Stepwise mutation of a three-helix minibinder against the ribosomal protein mS41

The target is mS41, a protein of the small subunit of the mitochondrial ribosome, here from the fungus Allomyces macrogynus; the chain shown may be one domain of it. The binder is a 74-residue minibinder made of three helices. Structures and binding outcomes alike are computed from models of the two chains together, and none has been measured.

Target sequence: MIPALRLGARQFSTSVAAAAQVARPVPPPKGDVKDVKSFLYQIGRNMEPLASKIPSWDAMFTMDTHALKSLGLNPRQRKYLLLWAERYRQGRELRVIKNSGKRK

Starting binder sequence: SNPLVEIVLAFLVLIALIANQPGLSRRTRRRARRIGRRAVRLFKRLAKRMSPEIRKEIEDIIDDIDYFIMILSL

Here is the predicted structure of the unmutated complex.
């Protein structure tokens, strides 16, 4: 049994997750992206109905995958939302990313 | 402790370290993403053979791995 490895992995994972959370500033809404609903509409994949679950613009950019899971988002929704939160933070314009290839 | 949980945790640490490396080449990032996606598929298959509690623990770790795979795609 390797308790030190397990503890180190837990501490590192927690630190990395926290740093990623803290290092992610909340961008101001710009242009035709007015609020959470507009954001989710423009990224497509039927994400707009999730706007009722996300409490605020700030929350959309700061919640991690586990917080989104507790709100009821499935893995595909969480991945797509987190992807676009990061892309928008980087200044990318919102658009629908097509699903490439059918997956299992 | 469950050995599969330990393996999946070790992989999380590895992918997180790689994803947080500044200055990685695009080729290295693409390779890491590919390896990560393959590993996640394998981990999910193996997790289905585990008790419900162990499976849920592995799936939570996989959610963290998926986040760092996404970071590598940016």
């Amino acid at each position: 049994m390797i308790p030190a490895l397990r503890l180190g992995a837990r501490q590192f994972s927690t630190s990395v997750a926290a740093a990623a959370q803290v290092a992610r500033p909340v961008p101001p809404p710009k242009g035709d992206v007015k609020d959470v609903k507009s954001f989710l509409y423009q990224i497509g994949r039927n994400m707009e109905p999730l706007a009722s679950k996300i409490p605020s613009w700030d929350a959309m950019f700061t919640m991690d995958t586990h917080a989104l899971k507790s709100l009821g988002l499935n893995p595909r929704q969480r991945k797509y939302l987190l992807l676009w939160a990061e892309r928008y933070r980087q200044g990318r314009e919102l658009r629908v990313i097509k699903n490439s290839g059918k997956r299992k | 402790s469950n050995p599969l949980v330990e393996i999946v945790l070790a992989f999380l640490v590895l992918i997180a370290l790689i994803a947080n490396q500044p200055g990685l080449s695009r080729r290295t990032r693409r390779r890491a993403r590919r390896i990560g996606r393959r590993a996640v598929r394998l981990f999910k298959r193996l997790a289905k053979r585990m008790s419900p509690e162990i499976r849920k623990e592995i799936e939570d770790i996989i959610d963290d791995i998926d986040y760092f795979i996404m970071i590598l795609s940016l």

In the starting model, the third helix of the binder did most of the work. Its acidic residues faced a basic part of the target: Asp60 and Asp63 formed salt bridges with the target's Lys69, Asp63 also reached Arg78, and Asp66 paired with Lys79. Asp64 hydrogen-bonded to His66. Further along, Tyr67 lay against the target's Arg24, Phe68 against Val16, Met70 against Leu82 and Leu83, and Leu74, at the chain's end, against Glu86 and Arg87. The first helix added Val13 and Ala16, both resting on the target's Phe12. From the second helix, Lys44 sat near Lys79, a pairing of like charges. At each step below, mutations were made in the best design so far, called the running best, and compared with it.

The first step combined V13L, R49G and D60N. In the binder, Val13 on helix 1 touched the target's Phe12, Arg49 on helix 2 had no steady contact, and Asp60 on helix 3 held a salt bridge with Lys69. Together the three were predicted to diminish binding, so the start remained the running best. Leu13 reached Val16 as well as Phe12, but Asn60 only lay against His66, and the Asp66 salt bridge with Lys79 disappeared as the pose shifted. A likely reason is the lost charge pairing, since asparagine is neutral.

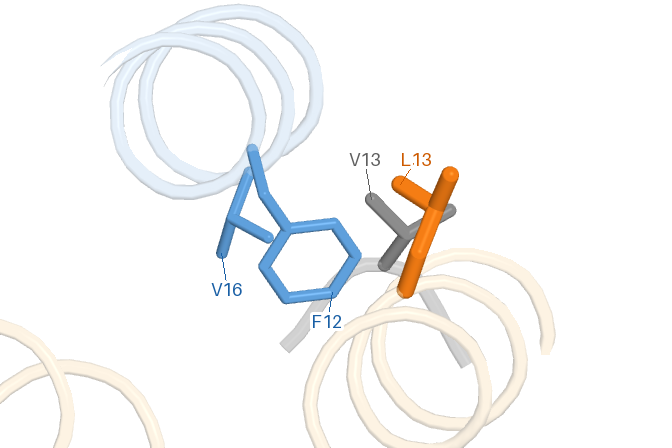
V13L, with the old side chain in gray, the new one in orange and the target's Phe12 and Val16 in blue; the old binder is laid onto the new pose. Here and below, any dashes link polar atoms that lie close in one sampled model; a bond that most other predictions lack is treated as absent in the text.

Next came Y67P/M70W, both on helix 3. Tyr67 had rested on the target's Arg24, and Met70 on Leu82 and Leu83. The pair was computed to be strongly unfavorable, and neither mutation was kept. The model gave no trustworthy placement for the new residues, so their contacts cannot be read. Proline tends to break a helix, which may have contributed, but the step does not separate the two changes.

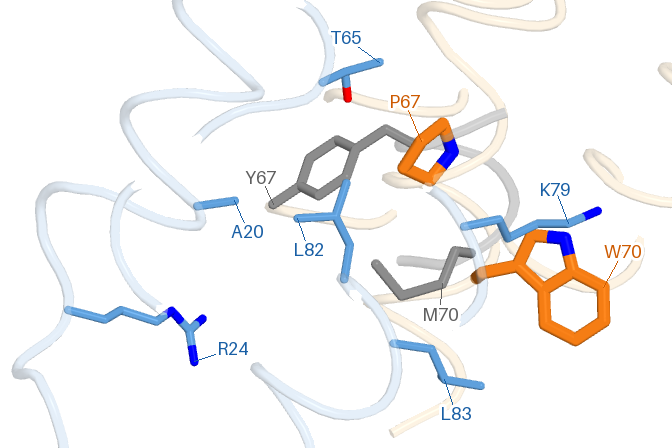
Y67P and M70W, with the target's Ala20, Arg24, Thr65, Lys79, Leu82 and Leu83.

The following step joined S1T, D60E and Y67G. Ser1, in the loop at the binder's start, only grazed the target's Arg6; Asp60 paired with Lys69; Tyr67 covered Arg24. Predicted binding was greatly reduced, and the running best stood. Again the new contacts could not be placed with confidence. Glycine has no side chain with which to replace the tyrosine's surface, a plausible part of the loss, though the other two mutations cannot be excluded.

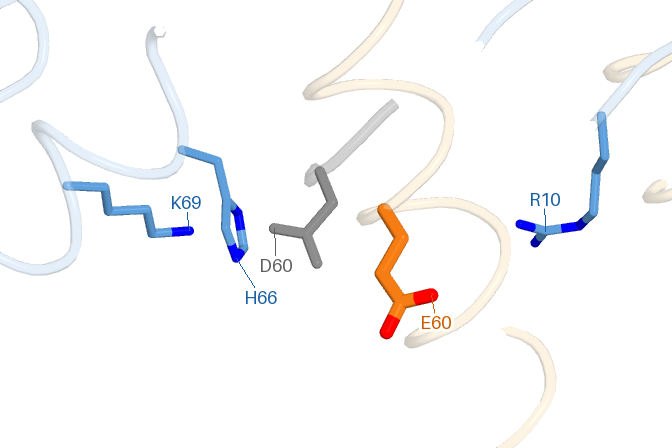
D60E, with the target's Arg10, His66 and Lys69.

L9F/D63L was then tried. Leu9, on helix 1, made slight contact with the target's Ala9, while Asp63, on helix 3, formed salt bridges with Lys69 and Arg78. The result was a large predicted loss, and both mutations were dropped. No reliable new pose emerged. Leucine cannot pair with two basic residues as aspartate can, which probably counted against the design, although L9F was changed at the same time.

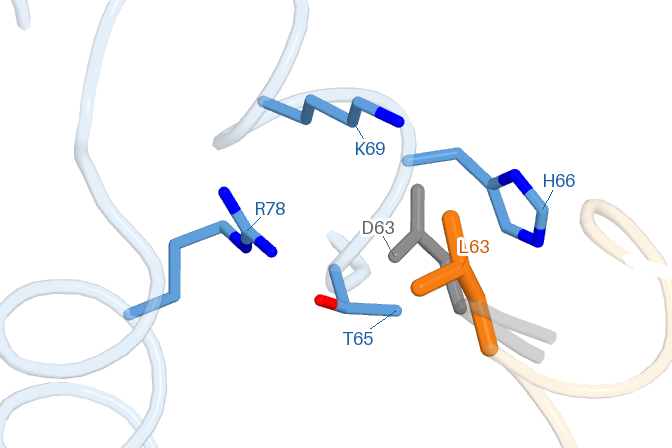
D63L, with the target's Thr65, His66, Lys69 and Arg78.

The step after that paired N20Q, near the end of helix 1, with L46R on helix 2. Neither Asn20 nor Leu46 had a steady contact with the target. Predicted affinity rose, and N20Q/L46R became part of the running best. Gln20 now brushed the target's Ala20 and Val22, Arg46 still touched nothing, and a shift in pose moved Lys44 away from Lys79. Relief of that like-charge pairing may have helped, but the share of each mutation is unknown.

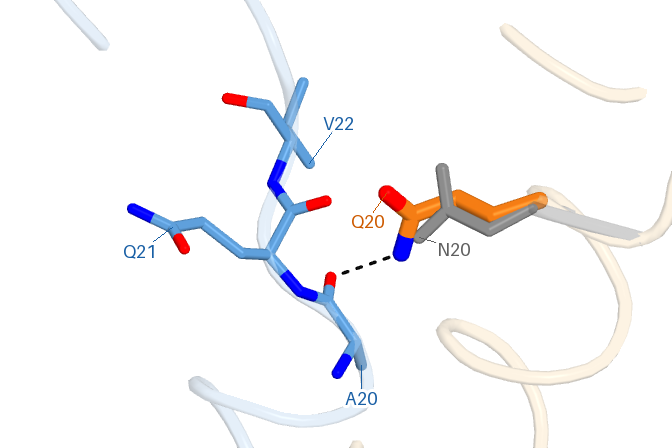
N20Q, with the target's Ala20, Gln21 and Val22; the old binder is laid onto the new pose.

On this background, I71V and L74H altered the end of the binder. Ile71 lay against the target's Glu86, and Leu74 against Leu83, Glu86 and Arg87. The double mutation was predicted to diminish binding severely, and it was not carried forward. The model was too uncertain to show what replaced the old contacts. Histidine is more polar than leucine and suits a greasy contact less well, a possible cause that the accompanying I71V leaves unproven.

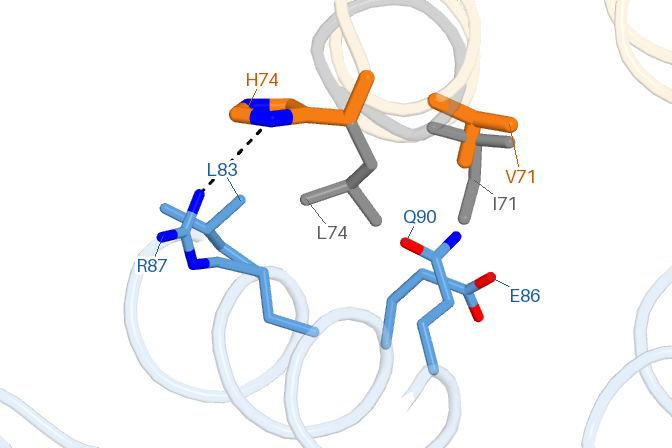
L74H and I71V, with the target's Leu83, Glu86, Arg87 and Gln90.

V8A and E57Q came next, on helices 1 and 3. Neither Val8 nor Glu57 was in steady contact with the target. The two together were computed to be favorable and were kept. Both new residues also stayed clear of the target; the one change seen was that Asp60 now rested on His66 too. These contacts offer no direct explanation for the gain.

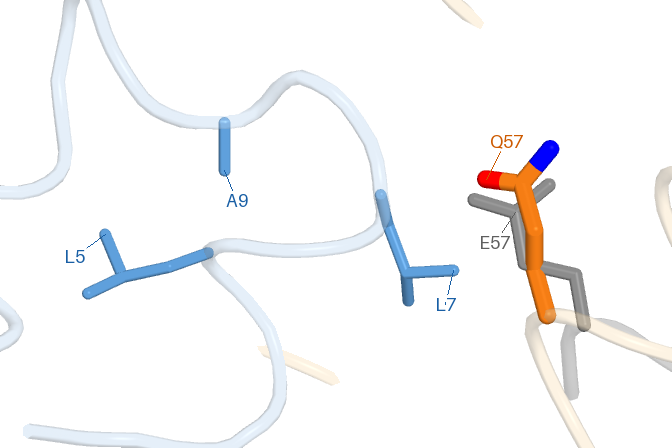
E57Q, with the target's Leu5, Leu7 and Ala9.

The next combination was L9A, Y67V and L74V. Leu9 just met the target's Ala9, Tyr67 now covered Val22 and Leu82, and Leu74 touched Leu83, Glu86 and Arg87. Predicted binding fell sharply, leaving the running best as it was. In a shifted pose, Ala9 lay on Phe12, Val67 on Thr65 alone, and Val74 on Glu86, Arg87 and Gln90, no longer on Leu83. The shared feature is smaller side chains, which probably covered less nonpolar surface.

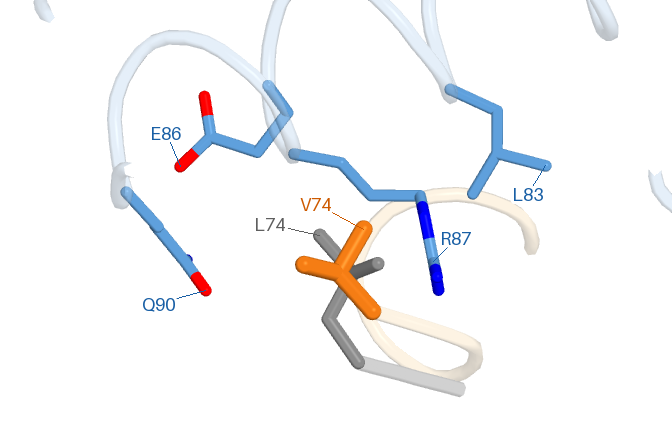
L74V, with the target's Leu83, Glu86, Arg87 and Gln90.

Q20E/Q57Y followed. Gln20 skimmed the target's Ala19, Ala20, Gln21 and Val22, and Gln57 had no steady contact. This pair brought a predicted loss, and the earlier residues stayed. Glu20 kept only a light touch on Gln21. The side chain of Tyr57 gained a hydrogen bond to the backbone of the target's Ala9, but Tyr67 no longer reached Leu82 in the shifted pose. That lost nonpolar contact may have outweighed the new bond.

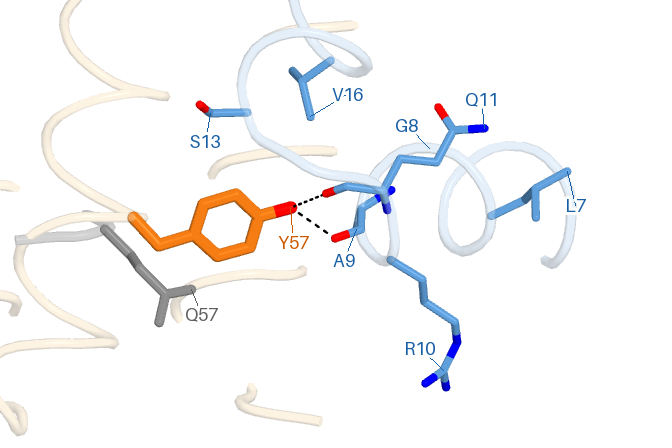
Q57Y, with the target's Leu7, Gly8, Ala9, Arg10, Gln11, Ser13 and Val16.

D63F and M70S were then made on helix 3. Asp63 held its salt bridges with the target's Lys69 and Arg78, and Met70 lay on Leu82 and Leu83. The model forecast a large drop in affinity, so neither was retained. No new contacts could be assigned. Phenylalanine removes the charge that faced two basic residues, and serine is small and polar where methionine met leucines; either could account for the result.

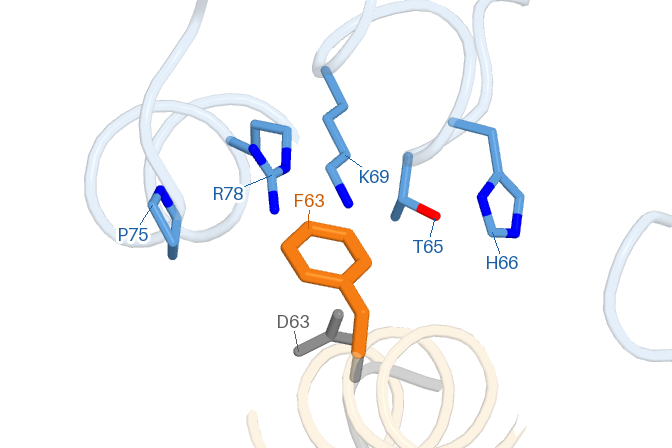
D63F, with the target's Thr65, His66, Lys69, Pro75 and Arg78.

In V13E/K56E, both replacements were acidic. Val13 on helix 1 rested on the target's Val16, while Lys56 on helix 3 had no steady contact. The pair was predicted to boost binding, and it entered the running best. Neither glutamate settled against the target. Tyr67 regained Arg24 as the pose moved, while Asp63 gave up Lys69. With one contact gained and others lost, the contacts do not clearly explain the improvement.

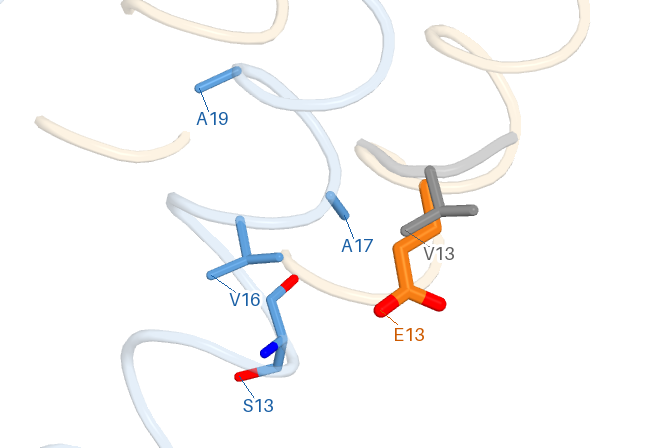
V13E, with the target's Ser13, Val16, Ala17 and Ala19.

L9I/L74Y returned to the two ends of the binder's contact surface. Leu9 lay against the target's Ser13 and Thr14, and Leu74 against Leu83, Glu86 and Arg87. Predicted binding was much reduced, and the leucines remained. The new residues had no dependable placement. Tyrosine is bulkier than leucine and carries a polar hydroxyl, so it may have fitted poorly at the chain's end, but L9I could also have mattered.

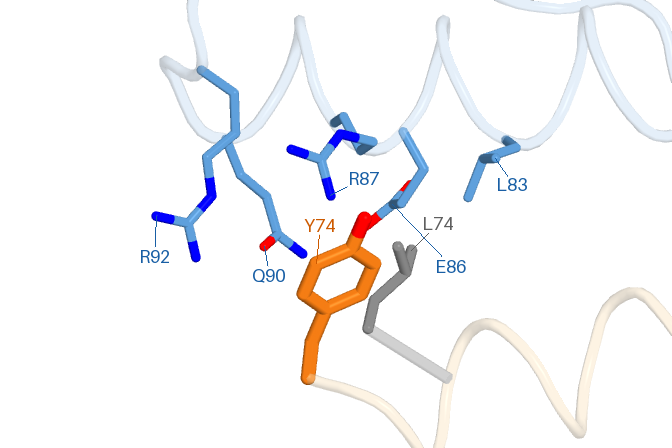
L74Y, with the target's Leu83, Glu86, Arg87, Gln90 and Arg92.

The next step set L12V beside L74H. Leu12, on helix 1, had no steady contact with the target, whereas Leu74 touched Leu83, Glu86 and Arg87. A large predicted loss resulted, and the running best was unchanged. Val12 also made no steady contact. His74 only skimmed Arg87 and Gln90, and a new contact between Asp63 and Thr65 did not make up for it. The weakened hold at position 74 is the likeliest reason, histidine being the more polar side chain.

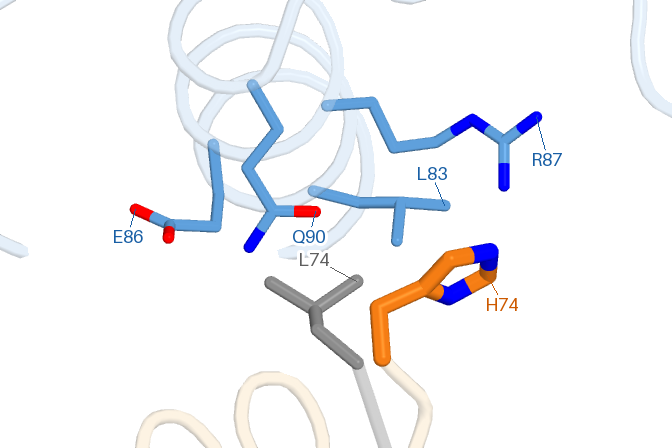
L74H, with the target's Leu83, Glu86, Arg87 and Gln90.

L17A, A39R and I71L were combined next. Leu17 on helix 1 and Ala39 on helix 2 had no steady contacts, and Ile71 on helix 3 rested on the target's Glu86. Predicted affinity rose, and all three mutations were carried forward. Ala17 and Arg39 remained away from the target, and Leu71 kept Glu86. Elsewhere, Asp63 came against Thr65 and Phe68 against Ala19, though Lys44 again neared Lys79. The two added contacts may explain the gain, but no single mutation can claim it.

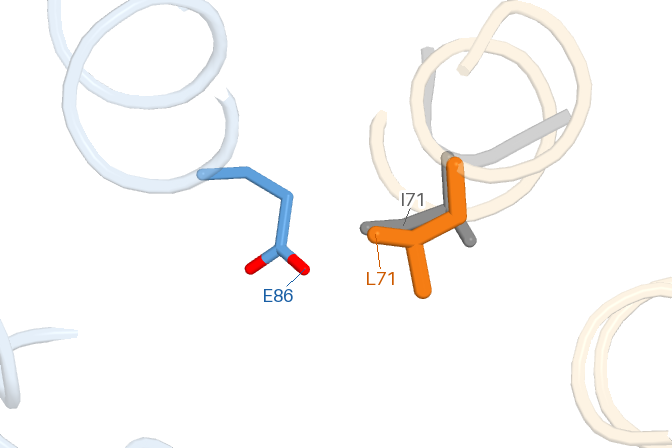
I71L, with the target's Glu86.

S1M/D64Q was tested on the new background. Ser1 slightly touched the target's Phe12, and Asp64 both hydrogen-bonded to His66 and lay against it. The change was computed to be unfavorable and was set aside. Met1 had no steady contact, Gln64 barely met Thr65, and Phe68 moved from Ala19 to Ala20. Losing the hydrogen bond to His66 probably hurt; glutamine is polar, but it is longer than aspartate and uncharged.

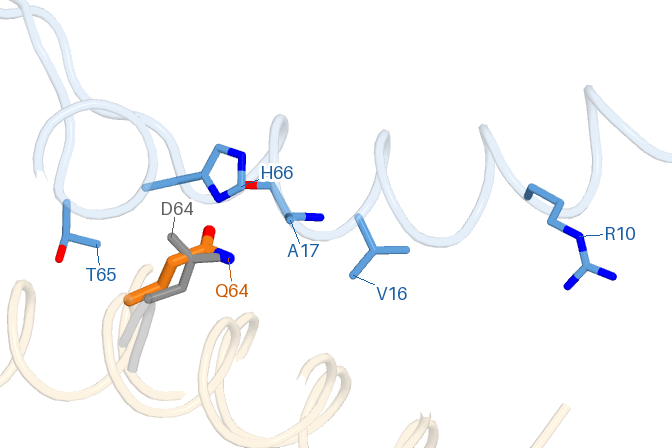
D64Q, with the target's Arg10, Val16, Ala17, Thr65 and His66.

A triple mutation, L12E/D64A/L71Q, came after it. Leu12 had no steady contact, Asp64 held the target's His66, and Leu71 rested on Glu86. Predicted binding was far weaker, and the running best was retained. The new arrangement was too uncertain to read. Alanine's side chain cannot hydrogen-bond to His66, which offers one likely reason, with the other two changes still in play.

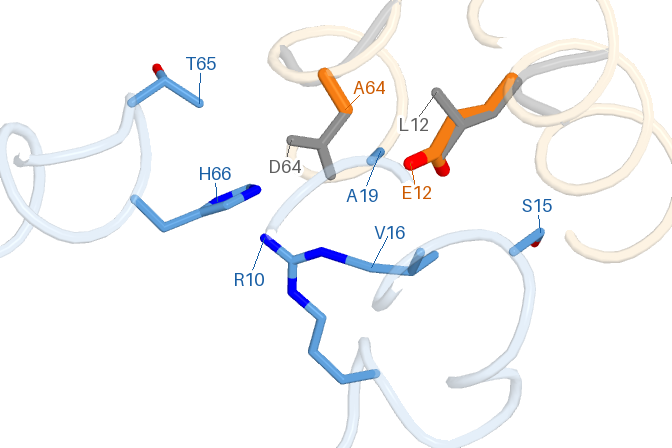
D64A and L12E, with the target's Arg10, Ser15, Val16, Ala19, Thr65 and His66; the variant is laid onto the earlier design's pose.

E13S and F68L were then introduced together. Glu13 lightly touched the target's Ser15, and Phe68 lay against Ala19 and Val22. Predicted binding was essentially unchanged, so the mutations were not adopted. Ser13 lost its touch and Leu68 had only a loose hold on Ala19 and Val22, but Leu71 reached Val22 and Leu74 reached Leu83. These gains may have balanced the weaker contact of the smaller, nonaromatic leucine.

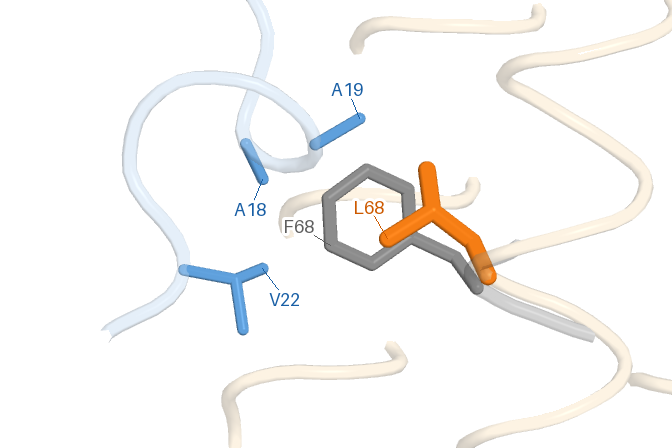
F68L, with the target's Ala18, Ala19 and Val22.

D60E/Y67W put larger relatives at two contact positions. Asp60 lay on the target's His66 and formed a salt bridge with Lys69; Tyr67 covered Val22, Arg24 and Leu82. The pair led to a severe predicted loss, and the originals stayed. Glu60 kept His66 but not the salt bridge, Trp67 lost Val22, and Met70 came off Leu82. The extra size probably disturbed a close fit, even though charge and aromaticity were preserved.

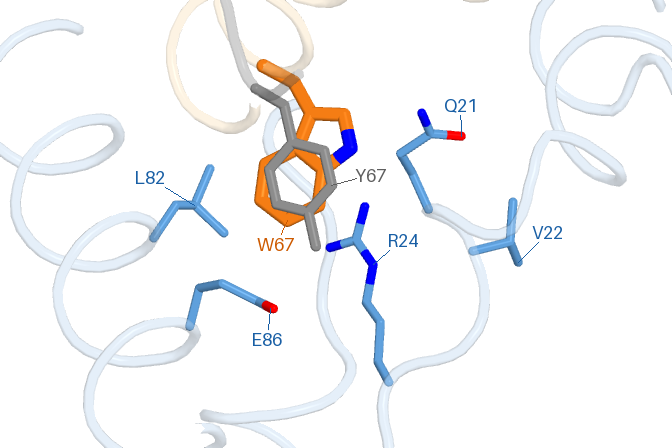
Y67W, with the target's Gln21, Val22, Arg24, Leu82 and Glu86.

L12Q was also paired with L71Y. Leu12 had no steady contact, and Leu71 lay on the target's Glu86. Together they were predicted to diminish binding greatly, and the running best was kept. Gln12 remained without a steady contact. Tyr71 touched both Val22 and Glu86, and Asp63 regained Lys69, yet Asp66 lost its salt bridge with Lys79 and Asp63 left Thr65. The bulk of tyrosine may have displaced these neighbors.

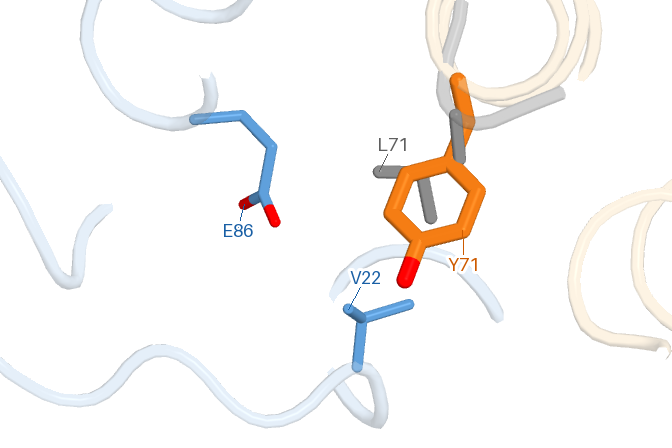
L71Y, with the target's Val22 and Glu86.

The best design overall is therefore the one that carries N20Q/L46R, V8A/E57Q, V13E/K56E and L17A/A39R/I71L. Its predicted binding is far better than that of the start, and its modeled interface is confident.

Final binder sequence: SNPLVEIALAFLELIAAIAQQPGLSRRTRRRARRIGRRRVRLFKRRAKRMSPEIREQIEDIIDDIDYFIMLLSL

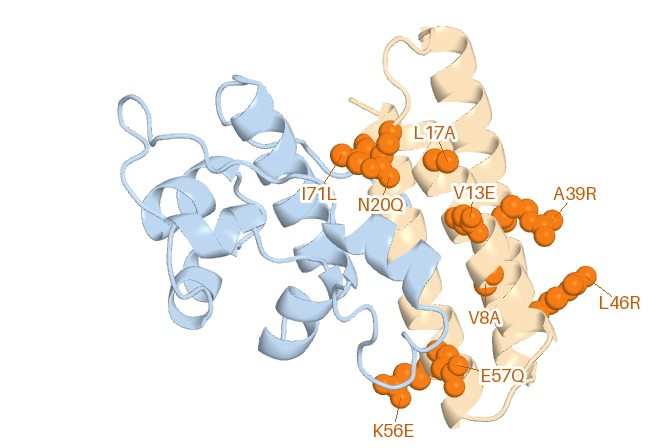
The whole final complex, with the target in pale blue, the binder in pale orange and the side chains that differ from the start as orange spheres.

What this target wants, according to the predictions, is a third helix with an acidic half and a nonpolar half. Asp60, Asp63, Asp64 and Asp66 meet the target's Lys69, Arg78, His66 and Lys79. The predictions favor keeping aspartate at 60, 63 and 64: a neutral or longer residue at 60, a nonpolar one at 63, and glutamine or alanine at 64 all came with losses, though always beside other mutations. Asp66 was never changed, so its value is inferred from its salt bridge alone.

Beyond the acids, Tyr67, Met70, Leu71 and Leu74 cover the target's Val22, Arg24, Leu82, Leu83, Glu86 and Arg87. Tyrosine is favored at 67, where proline, glycine, valine and tryptophan all accompanied large losses. Methionine is favored at 70 over tryptophan or serine. Leucine looks best at 71, where glutamine and tyrosine fared badly in combinations. At 74, histidine, valine and tyrosine each appeared in much weaker designs with differing partners, which makes leucine there one of the more consistent preferences. Position 68 seems more tolerant, since leucine there, alongside E13S, left the prediction unchanged.

On the first helix, Leu9 near the target's Phe12 is best left alone, although its replacements were never tested singly. Position 13 does not appear to need a nonpolar residue: glutamate came with a gain, and serine with no clear change. Several gains also arrived with mutations that made no steady contact, at positions 8, 17, 39, 46, 56 and 57. The models do not show why, so these are worth testing one at a time. Above all, the predictions advise against removing the acids that face the target's basic residues, and against trading well-fitted nonpolar side chains for polar, smaller or bulkier ones.